Side-chain swaps in a nanobody against a Cetobacterium DUF1934 protein

A phenylalanine on a short loop, with an acidic residue on each flanking strand, marks the site studied on this DUF1934 domain-containing protein from Cetobacterium. The site also takes in isoleucine-rich strands and other loops bearing aromatic residues.

Target sequence: MAKIIINSTDSFGENISQKMIAKKVIENDVTIFTYDNKYGKGEIRISPYSTEILKFGEIQSKLLIKPEVKTNFIYKTSYFNKNFTVLCKKYVYSENKLTIAYVIYDNNIEINQLEIEIIEVQ

Starting nanobody (VHH) sequence: EVQLVESGGGLVQPGGSLTLSCAASGFISRSYDTAWYRQAPGKKRELVAGIFLGTITGYMDSVKGRFTISRDNAKNSVYLQMNSLRAEDTAVYYCAAGRNVPFFQFYWGQGTLVTVSS

Predicted starting complex, target first:
Amino acid sequence: MAKIIINSTDSFGENISQKMIAKKVIENDVTIFTYDNKYGKGEIRISPYSTEILKFGEIQSKLLIKPEVKTNFIYKTSYFNKNFTVLCKKYVYSENKLTIAYVIYDNNIEINQLEIEIIEVQ
Amino acid sequence: EVQLVESGGGLVQPGGSLTLSCAASGFISRSYDTAWYRQAPGKKRELVAGIFLGTITGYMDSVKGRFTISRDNAKNSVYLQMNSLRAEDTAVYYCAAGRNVPFFQFYWGQGTLVTVSS
């Protein structure tokens, strides 16, 4: 089990810091954190060149972040499914820390910008 | 920490209307997902309506055209207007809000009871 800290800010001035315990698995160059806690169940897949973030439950989501290319944020509930465009602005990968910044669009309309830090506590 | 408090539930006849309110005690960013869930006795909690990523509304099929979710940022509040109520709408209704960062705290209210009966 690993302890991770997730810090995030958005374009509306929200700042969040979350601490969680996750199961850590490394497959090839991909680090996989899996968690199931009082706020939900999810998975973070991190590599030097992409991050995939999955949320499970009644609200499901899949966020794919890759530097220098447009990707998708899929948001799904029991009653609808929505696909957003994601543009990665910053991707800084190191052994125990990932910093990413990205913008989310709905049909070419910017709806939010986020910067997040994922830190594995040693 | 955000606290959510629902109000507006009660007893109403079929075909009637109710407005549910959800007041938040902390700042709720425009980008928050906000939603109404309901749980009838002996059933699983289900998503009724939501405002997602600050702009996108969604409704379960059985309430489309009858229920309207709305948000008043100045009052830090979320509403569910329920019209043409049916017996199957009887449930405890919960307000929920969560930040759209991938690992959210999803905050829940205590619930407000809606009973639709003759």

All structures are computed rather than measured, as is each verdict on whether a change strengthens, weakens or maintains binding. Numbering is sequential along each chain, with no antibody scheme, and residues belong to the nanobody unless marked as the target's.

At the start, CDR1 meets target D10, F12 and E14, CDR2 lies against aromatics including target Y75, F80 and F84, and CDR3 reaches target I6, Y39 and I44. Each design is made from and compared with the template, the best sequence so far.

The first design swaps F to H at position 27, F to M at position 103 and F to S at position 104, and predicted affinity is about the same. In CDR3, the flexible, nonpolar M103 keeps the ring's packing against target I6, M20, Y35 and I44. Position 104 only grazes the target before and after. In CDR1, H27 loosens contact with target E14, while S29 gains a hydrogen bond to it. The starting sequence remains the template.

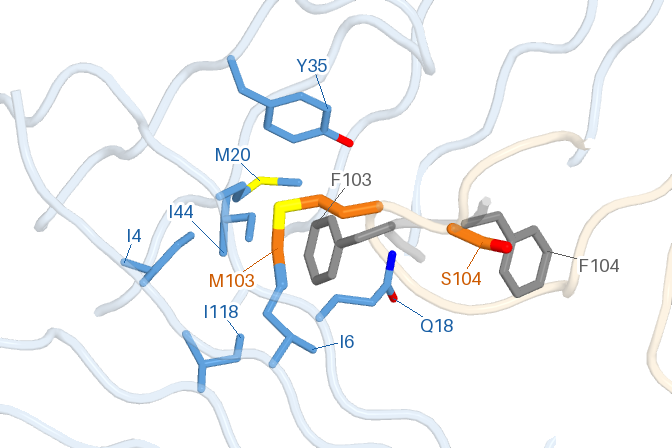
F to M at position 103 and F to S at position 104, with old side chains gray, new ones orange, and target residues including I6, M20 and Y35 blue. These views use one predicted model apiece and draw its polar contacts as dashes; the discussion ignores those that don't recur across predictions.

Swapping S to V at position 31, F to Y at position 52 and Q to W at position 105 makes predicted affinity far lower. In the template, S31 hydrogen-bonds to target D10 and N112, F52 sits among target I59, Y75, T77 and F80, and Q105 rests on target Y39. Valine lacks the serine hydroxyl and the other swaps add bulk, but this complex cannot be modelled reliably, so the cause stays open.

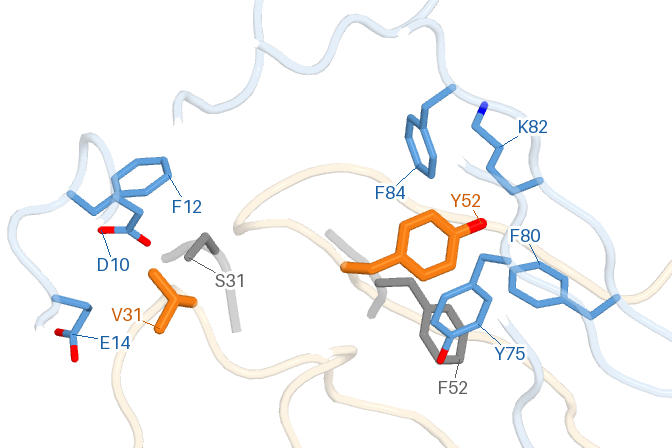
F to Y at position 52 and S to V at position 31, with target D10, F12, Y75 and F80.

With L to F at position 53 and F to N at position 104, predicted affinity is essentially unchanged. The larger F53 in CDR2 keeps target F73 and F84 and adds target Y75 and I111, without evident benefit. N104, like the ring it replaces, only brushes target Y39 and K55. Neither swap is kept.

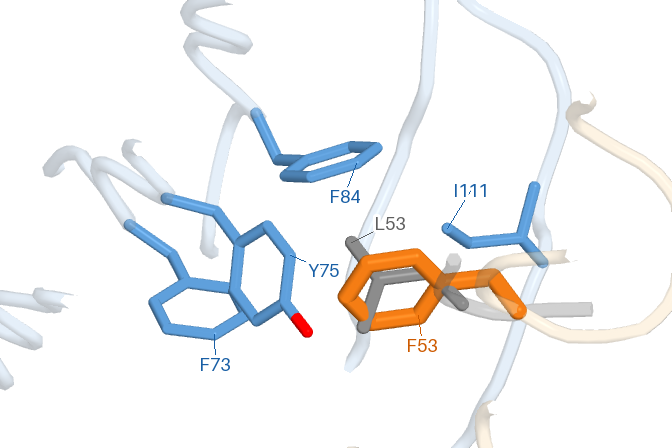
L to F at position 53, with target F73, Y75, F84 and I111.

The next design swaps G to A at position 58 and V to T at position 101, and predicted affinity is higher. A58 in CDR2 reaches target F80, where glycine has no steady contact. T101 in CDR3 trades packing on target L114 for a backbone hydrogen bond with target K55. Elsewhere, P102 gains target L63, F103 gains target I116 and framework R45 forms a salt bridge with target E58, although L53 loses target F73. The added methyl or a better-seated CDR3 could be responsible. This design becomes the template.

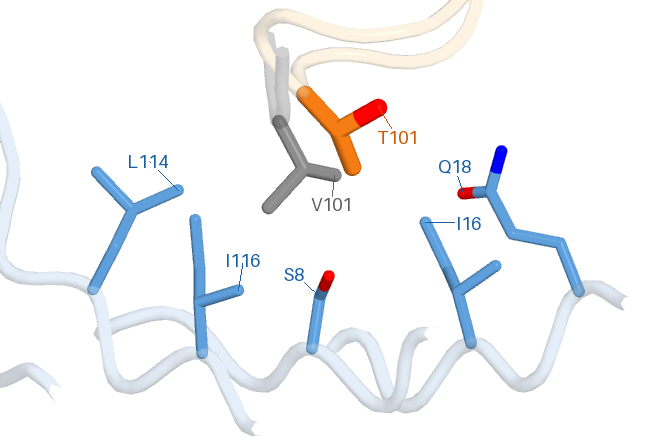
V to T at position 101, with target I16, L114 and I116.

Combining S to A at position 31 with F to L at position 103 lowers predicted affinity. A31 still touches target F12 but cannot hydrogen-bond to target D10. The template's F103 fills a hydrophobic patch of target I6, I44, I53, I116 and I118, of which the smaller leucine retains only I6 and I116. The R45 salt bridge also goes, and any of these losses may contribute.

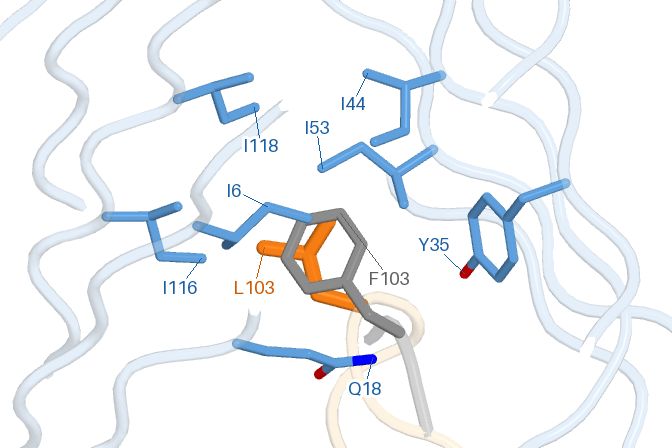
F to L at position 103, with target I6, I44, I53, I116 and I118.

When S to A at position 31 and F to L at position 103 are joined by Q to L at position 105, predicted affinity is again lower than the template's. A31 lacks the bond to target D10, and L103 reaches only target I6 and Y35. In the template, Q105 pairs backbone to backbone with target Y39, lies against target K55 and hydrogen-bonds to the backbone of target F56 and I59. L105 merely rests on target Y39, suggesting that a nonpolar side chain is a poor match here.

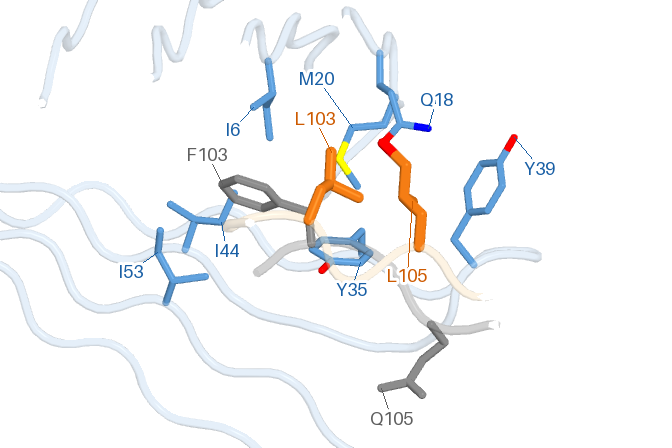
F to L at position 103 and Q to L at position 105, with target I6, Y35 and Y39.

A design with F to Y at position 52 and T to P at position 101 has lower predicted affinity. Y52 keeps target Y75, T77 and F80 but loses target I59, perhaps to accommodate its hydroxyl. P101 finds nonpolar contacts on target L63, F73 and I104 but gives up the backbone bond with target K55. Neighbouring P102 and F103 both lose packing, so the rigid proline may distort CDR3.

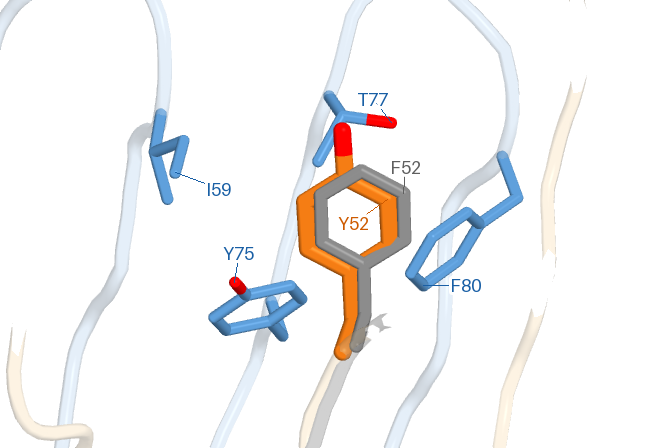
F to Y at position 52, with target I59, Y75, T77 and F80.

Swaps of F to H at position 27, Y to R at position 32 and Q to K at position 105 give lower predicted affinity. Neither new CDR1 residue holds a steady contact, and the hydrogen bond from Y32 to target E14 disappears. K105 keeps the backbone pairing with target Y39 and touches target K38, but loses the bonds to target F56 and I59. A positive charge is plausibly unwelcome near target K38 and K55.

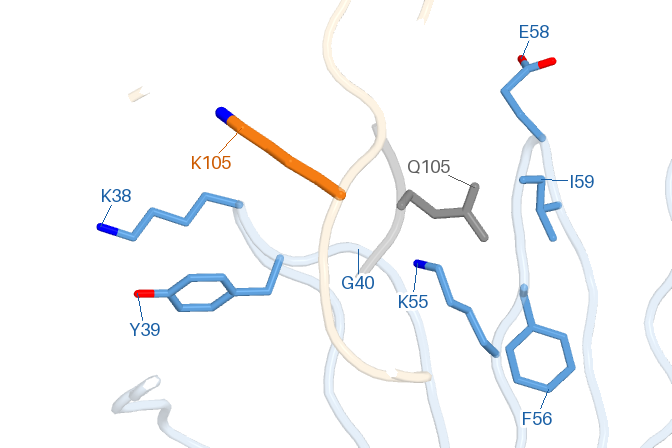
Q to K at position 105, with target K38, Y39, K55 and F56.

For P to T at position 102 together with F to W at position 106, predicted affinity is lower. P102 nestles against target I53, L63 and I116, whereas T102 only skims target Y102. W106 keeps target I59 but loses target E58. Proline's compact, nonpolar ring probably suits those aliphatic residues better than threonine does, although the effects of the swaps cannot be separated.

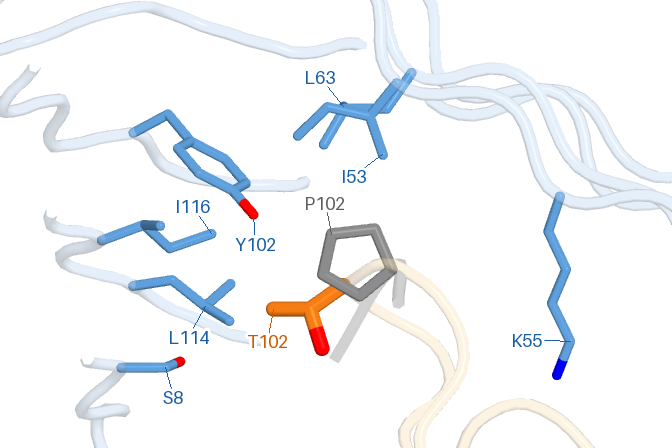
P to T at position 102, with target I53, L63, Y102 and I116.

Another design swaps Y to F at position 59, R to Y at position 99 and F to D at position 103, and its predicted affinity is lower. Position 59 stays marginal, and Y99 adds target D10 and E14 to the existing contact with target I16. D103 hydrogen-bonds to target S8 but keeps only target I6 from the isoleucine patch. Placing a charge against this nonpolar surface is a likely cost.

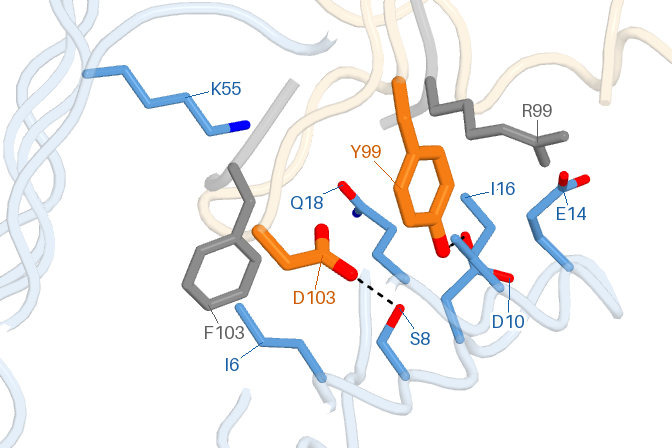
F to D at position 103 and R to Y at position 99, with target I6, S8, D10 and E14.

Pairing A to I at position 58 with Q to I at position 105 yields lower predicted affinity. I58 reaches target Y79 as well as F80, while I105 lies against target Q18 and Y39 without any of glutamine's hydrogen bonds. The nanobody shifts on the target, breaking polar links from S31, R45 and L47 to target D10, E58 and Y79, respectively. Either branched side chain could drive that movement.

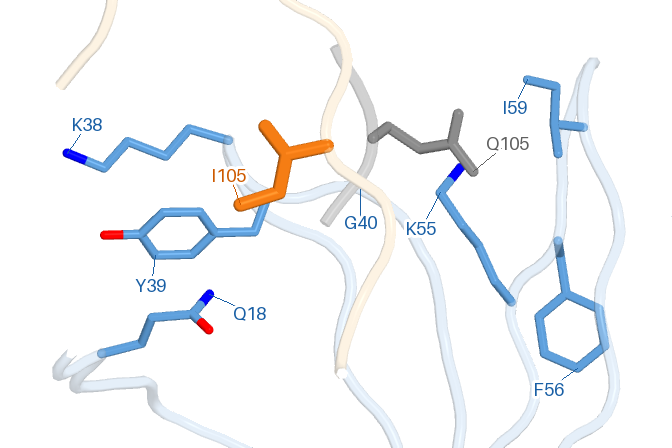
Q to I at position 105, with target Q18, Y39, K55 and F56.

Swapping Y to A at position 32, F to L at position 103 and F to L at position 104 leaves predicted affinity about level. A32 lets go of target E14, L103 holds only target I6, and L104 leans on target K55 instead of target Q18. New contacts from S29, L53 and I56 to target D10, F73 and F84, respectively, may compensate. The template stays, but none of the replaced rings appears indispensable.

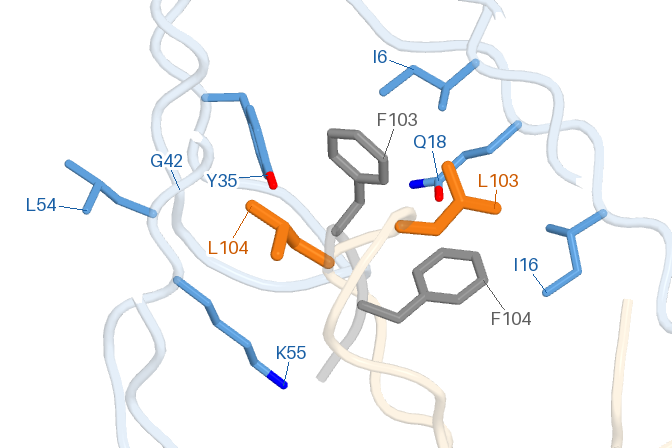
F to L at positions 103 and 104, with target I6, Q18 and K55.

With S to Y at position 31, P to T at position 102 and Q to E at position 105, predicted affinity comes out lower. Y31 exchanges the bond to target D10 for one to the backbone of target I111, and T102 again forfeits proline's packing. E105 hydrogen-bonds to target Q18 in place of the backbone of target Y39, F56 and I59. Despite its charge, it forms no salt bridge with target K55.

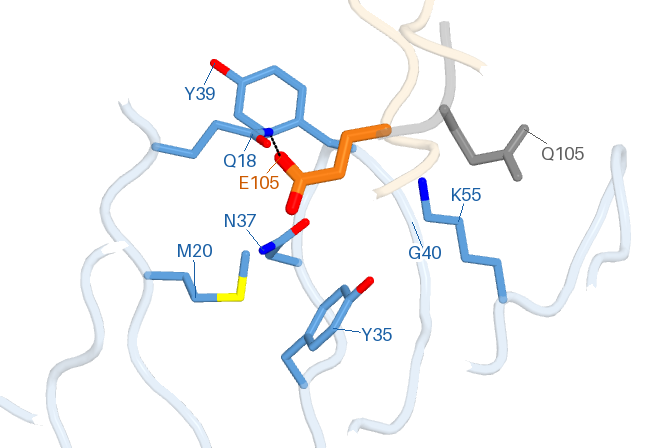
Q to E at position 105, with target Q18, Y39 and K55.

The design carrying Y to F at position 32 and F to V at position 104 shows lower predicted affinity. F32 stays against target E14 but has no hydroxyl to bond with it. The short V104 loses both the packing on target Q18 and the backbone bond with target K55. T101, P102 and F106 also shed contacts, which suggests a general loosening of CDR3.

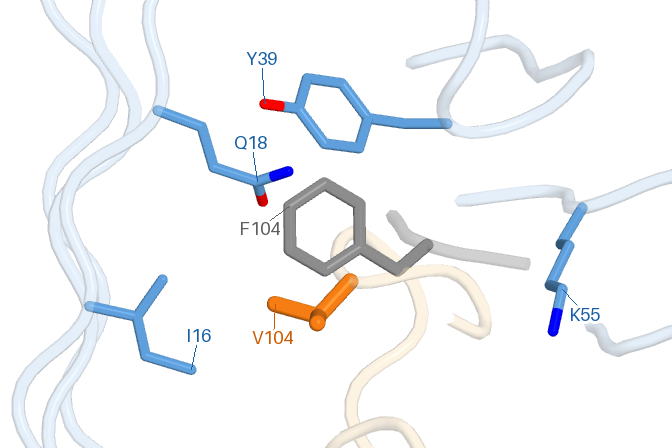
F to V at position 104, with target I16, Q18, Y39 and K55.

After swaps of L to F at position 53, F to L at position 103 and F to Y at position 106, predicted affinity is little changed. F53 adds target F73 and I111, and Y106 trades contact with target E58 for a hydrogen bond to target Y75. Here L103 covers target I6, I44, I53 and I116, so leucine can apparently serve much of the patch in some settings. The template is retained.

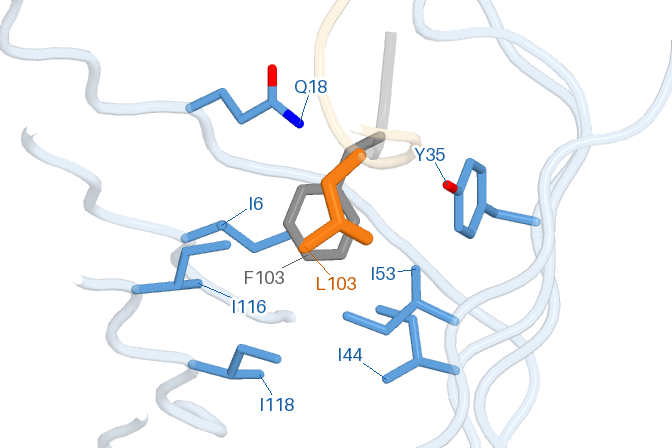
F to L at position 103, with target I6, I44, I53 and I116.

Combining Y to S at position 32, Q to D at position 105 and F to Y at position 106 gives higher predicted affinity. D105 keeps the backbone pairing with target Y39, touches target G40 and forms a salt bridge with target K55. Being shorter than glutamate, aspartate may place its charge without disturbing that pairing. S32 largely releases target E14, Y106 stays on target I59, and N100 gains a hydrogen bond to target D10. No swap can be credited alone, and all pass into the new template.

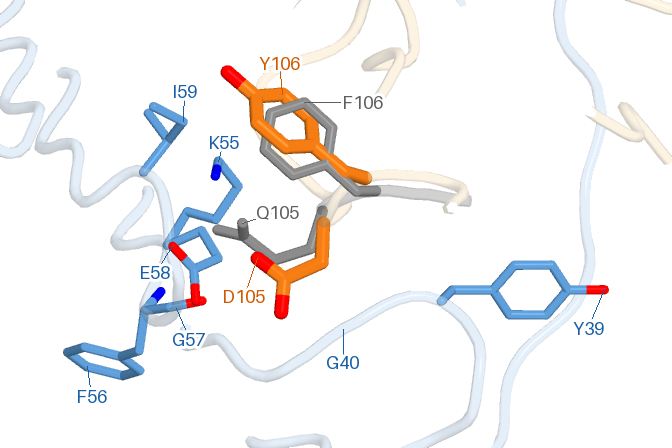
Q to D at position 105 and F to Y at position 106, with target Y39, G40, K55 and I59.

With T to V at position 34, T to G at position 55 and G to A at position 98, predicted affinity is higher. Position 34 in CDR1 has no steady target contact in either form, and A98 in CDR3 just reaches target E14. G55 gives up threonine's contact with target I111, while L53 gains target I111 and F73, possibly because CDR2 has more room. The contacts explain this gain only poorly. These swaps are kept.

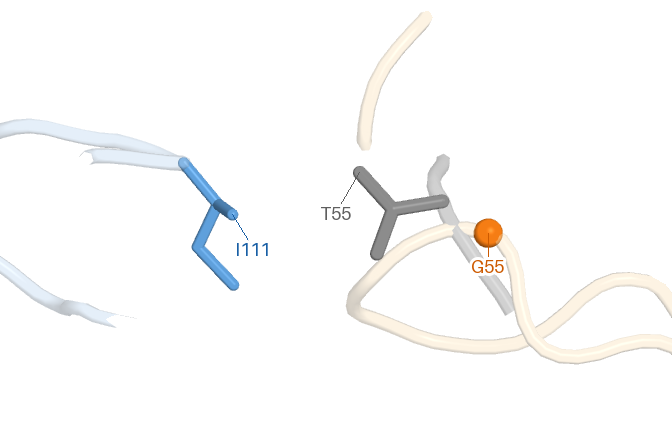
T to G at position 55, with target I111.

That design is the best overall, with a confidently modelled interface and far higher predicted affinity than the start. It carries forward S32, V34, G55, A58, A98, T101, D105 and Y106.

Final nanobody sequence: EVQLVESGGGLVQPGGSLTLSCAASGFISRSSDVAWYRQAPGKKRELVAGIFLGGITAYMDSVKGRFTISRDNAKNSVYLQMNSLRAEDTAVYYCAAARNTPFFDYYWGQGTLVTVSS

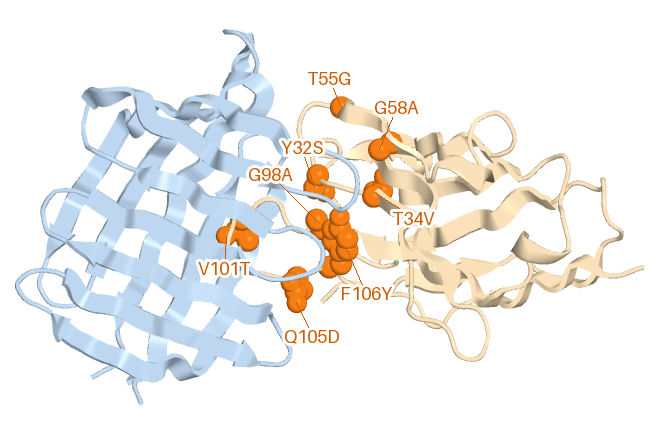
The whole final complex, with the target pale blue, the nanobody pale orange and the side chains that differ from the start as orange spheres.

Against this target, the predictions favor a CDR3 with a nonpolar tip: proline at position 102 against target I53, L63 and I116, and phenylalanine at 103 on the isoleucine patch. Methionine or leucine at 103 is tolerated in some combinations. Position 105 does best with a polar residue that preserves backbone pairing with target Y39, notably aspartate, although its salt bridge with target K55 is not evident in the final model.

In CDR2, the predictions favor phenylalanine at 52, a large hydrophobic residue at 53 and a small one at 58 against the target's aromatic cluster. Serine is preferred at 31, beside target F12, while framework Y37, R45 and L47 support the interface at target E58 and Y79. Positions 32 and 104 accept several side chains, depending on context. The choices to avoid, all seen only alongside other swaps, are replacing S31, tyrosine at 52, isoleucine at 58, proline at 101, threonine at 102, aspartate at 103, and a hydrophobic or long charged side chain at 105.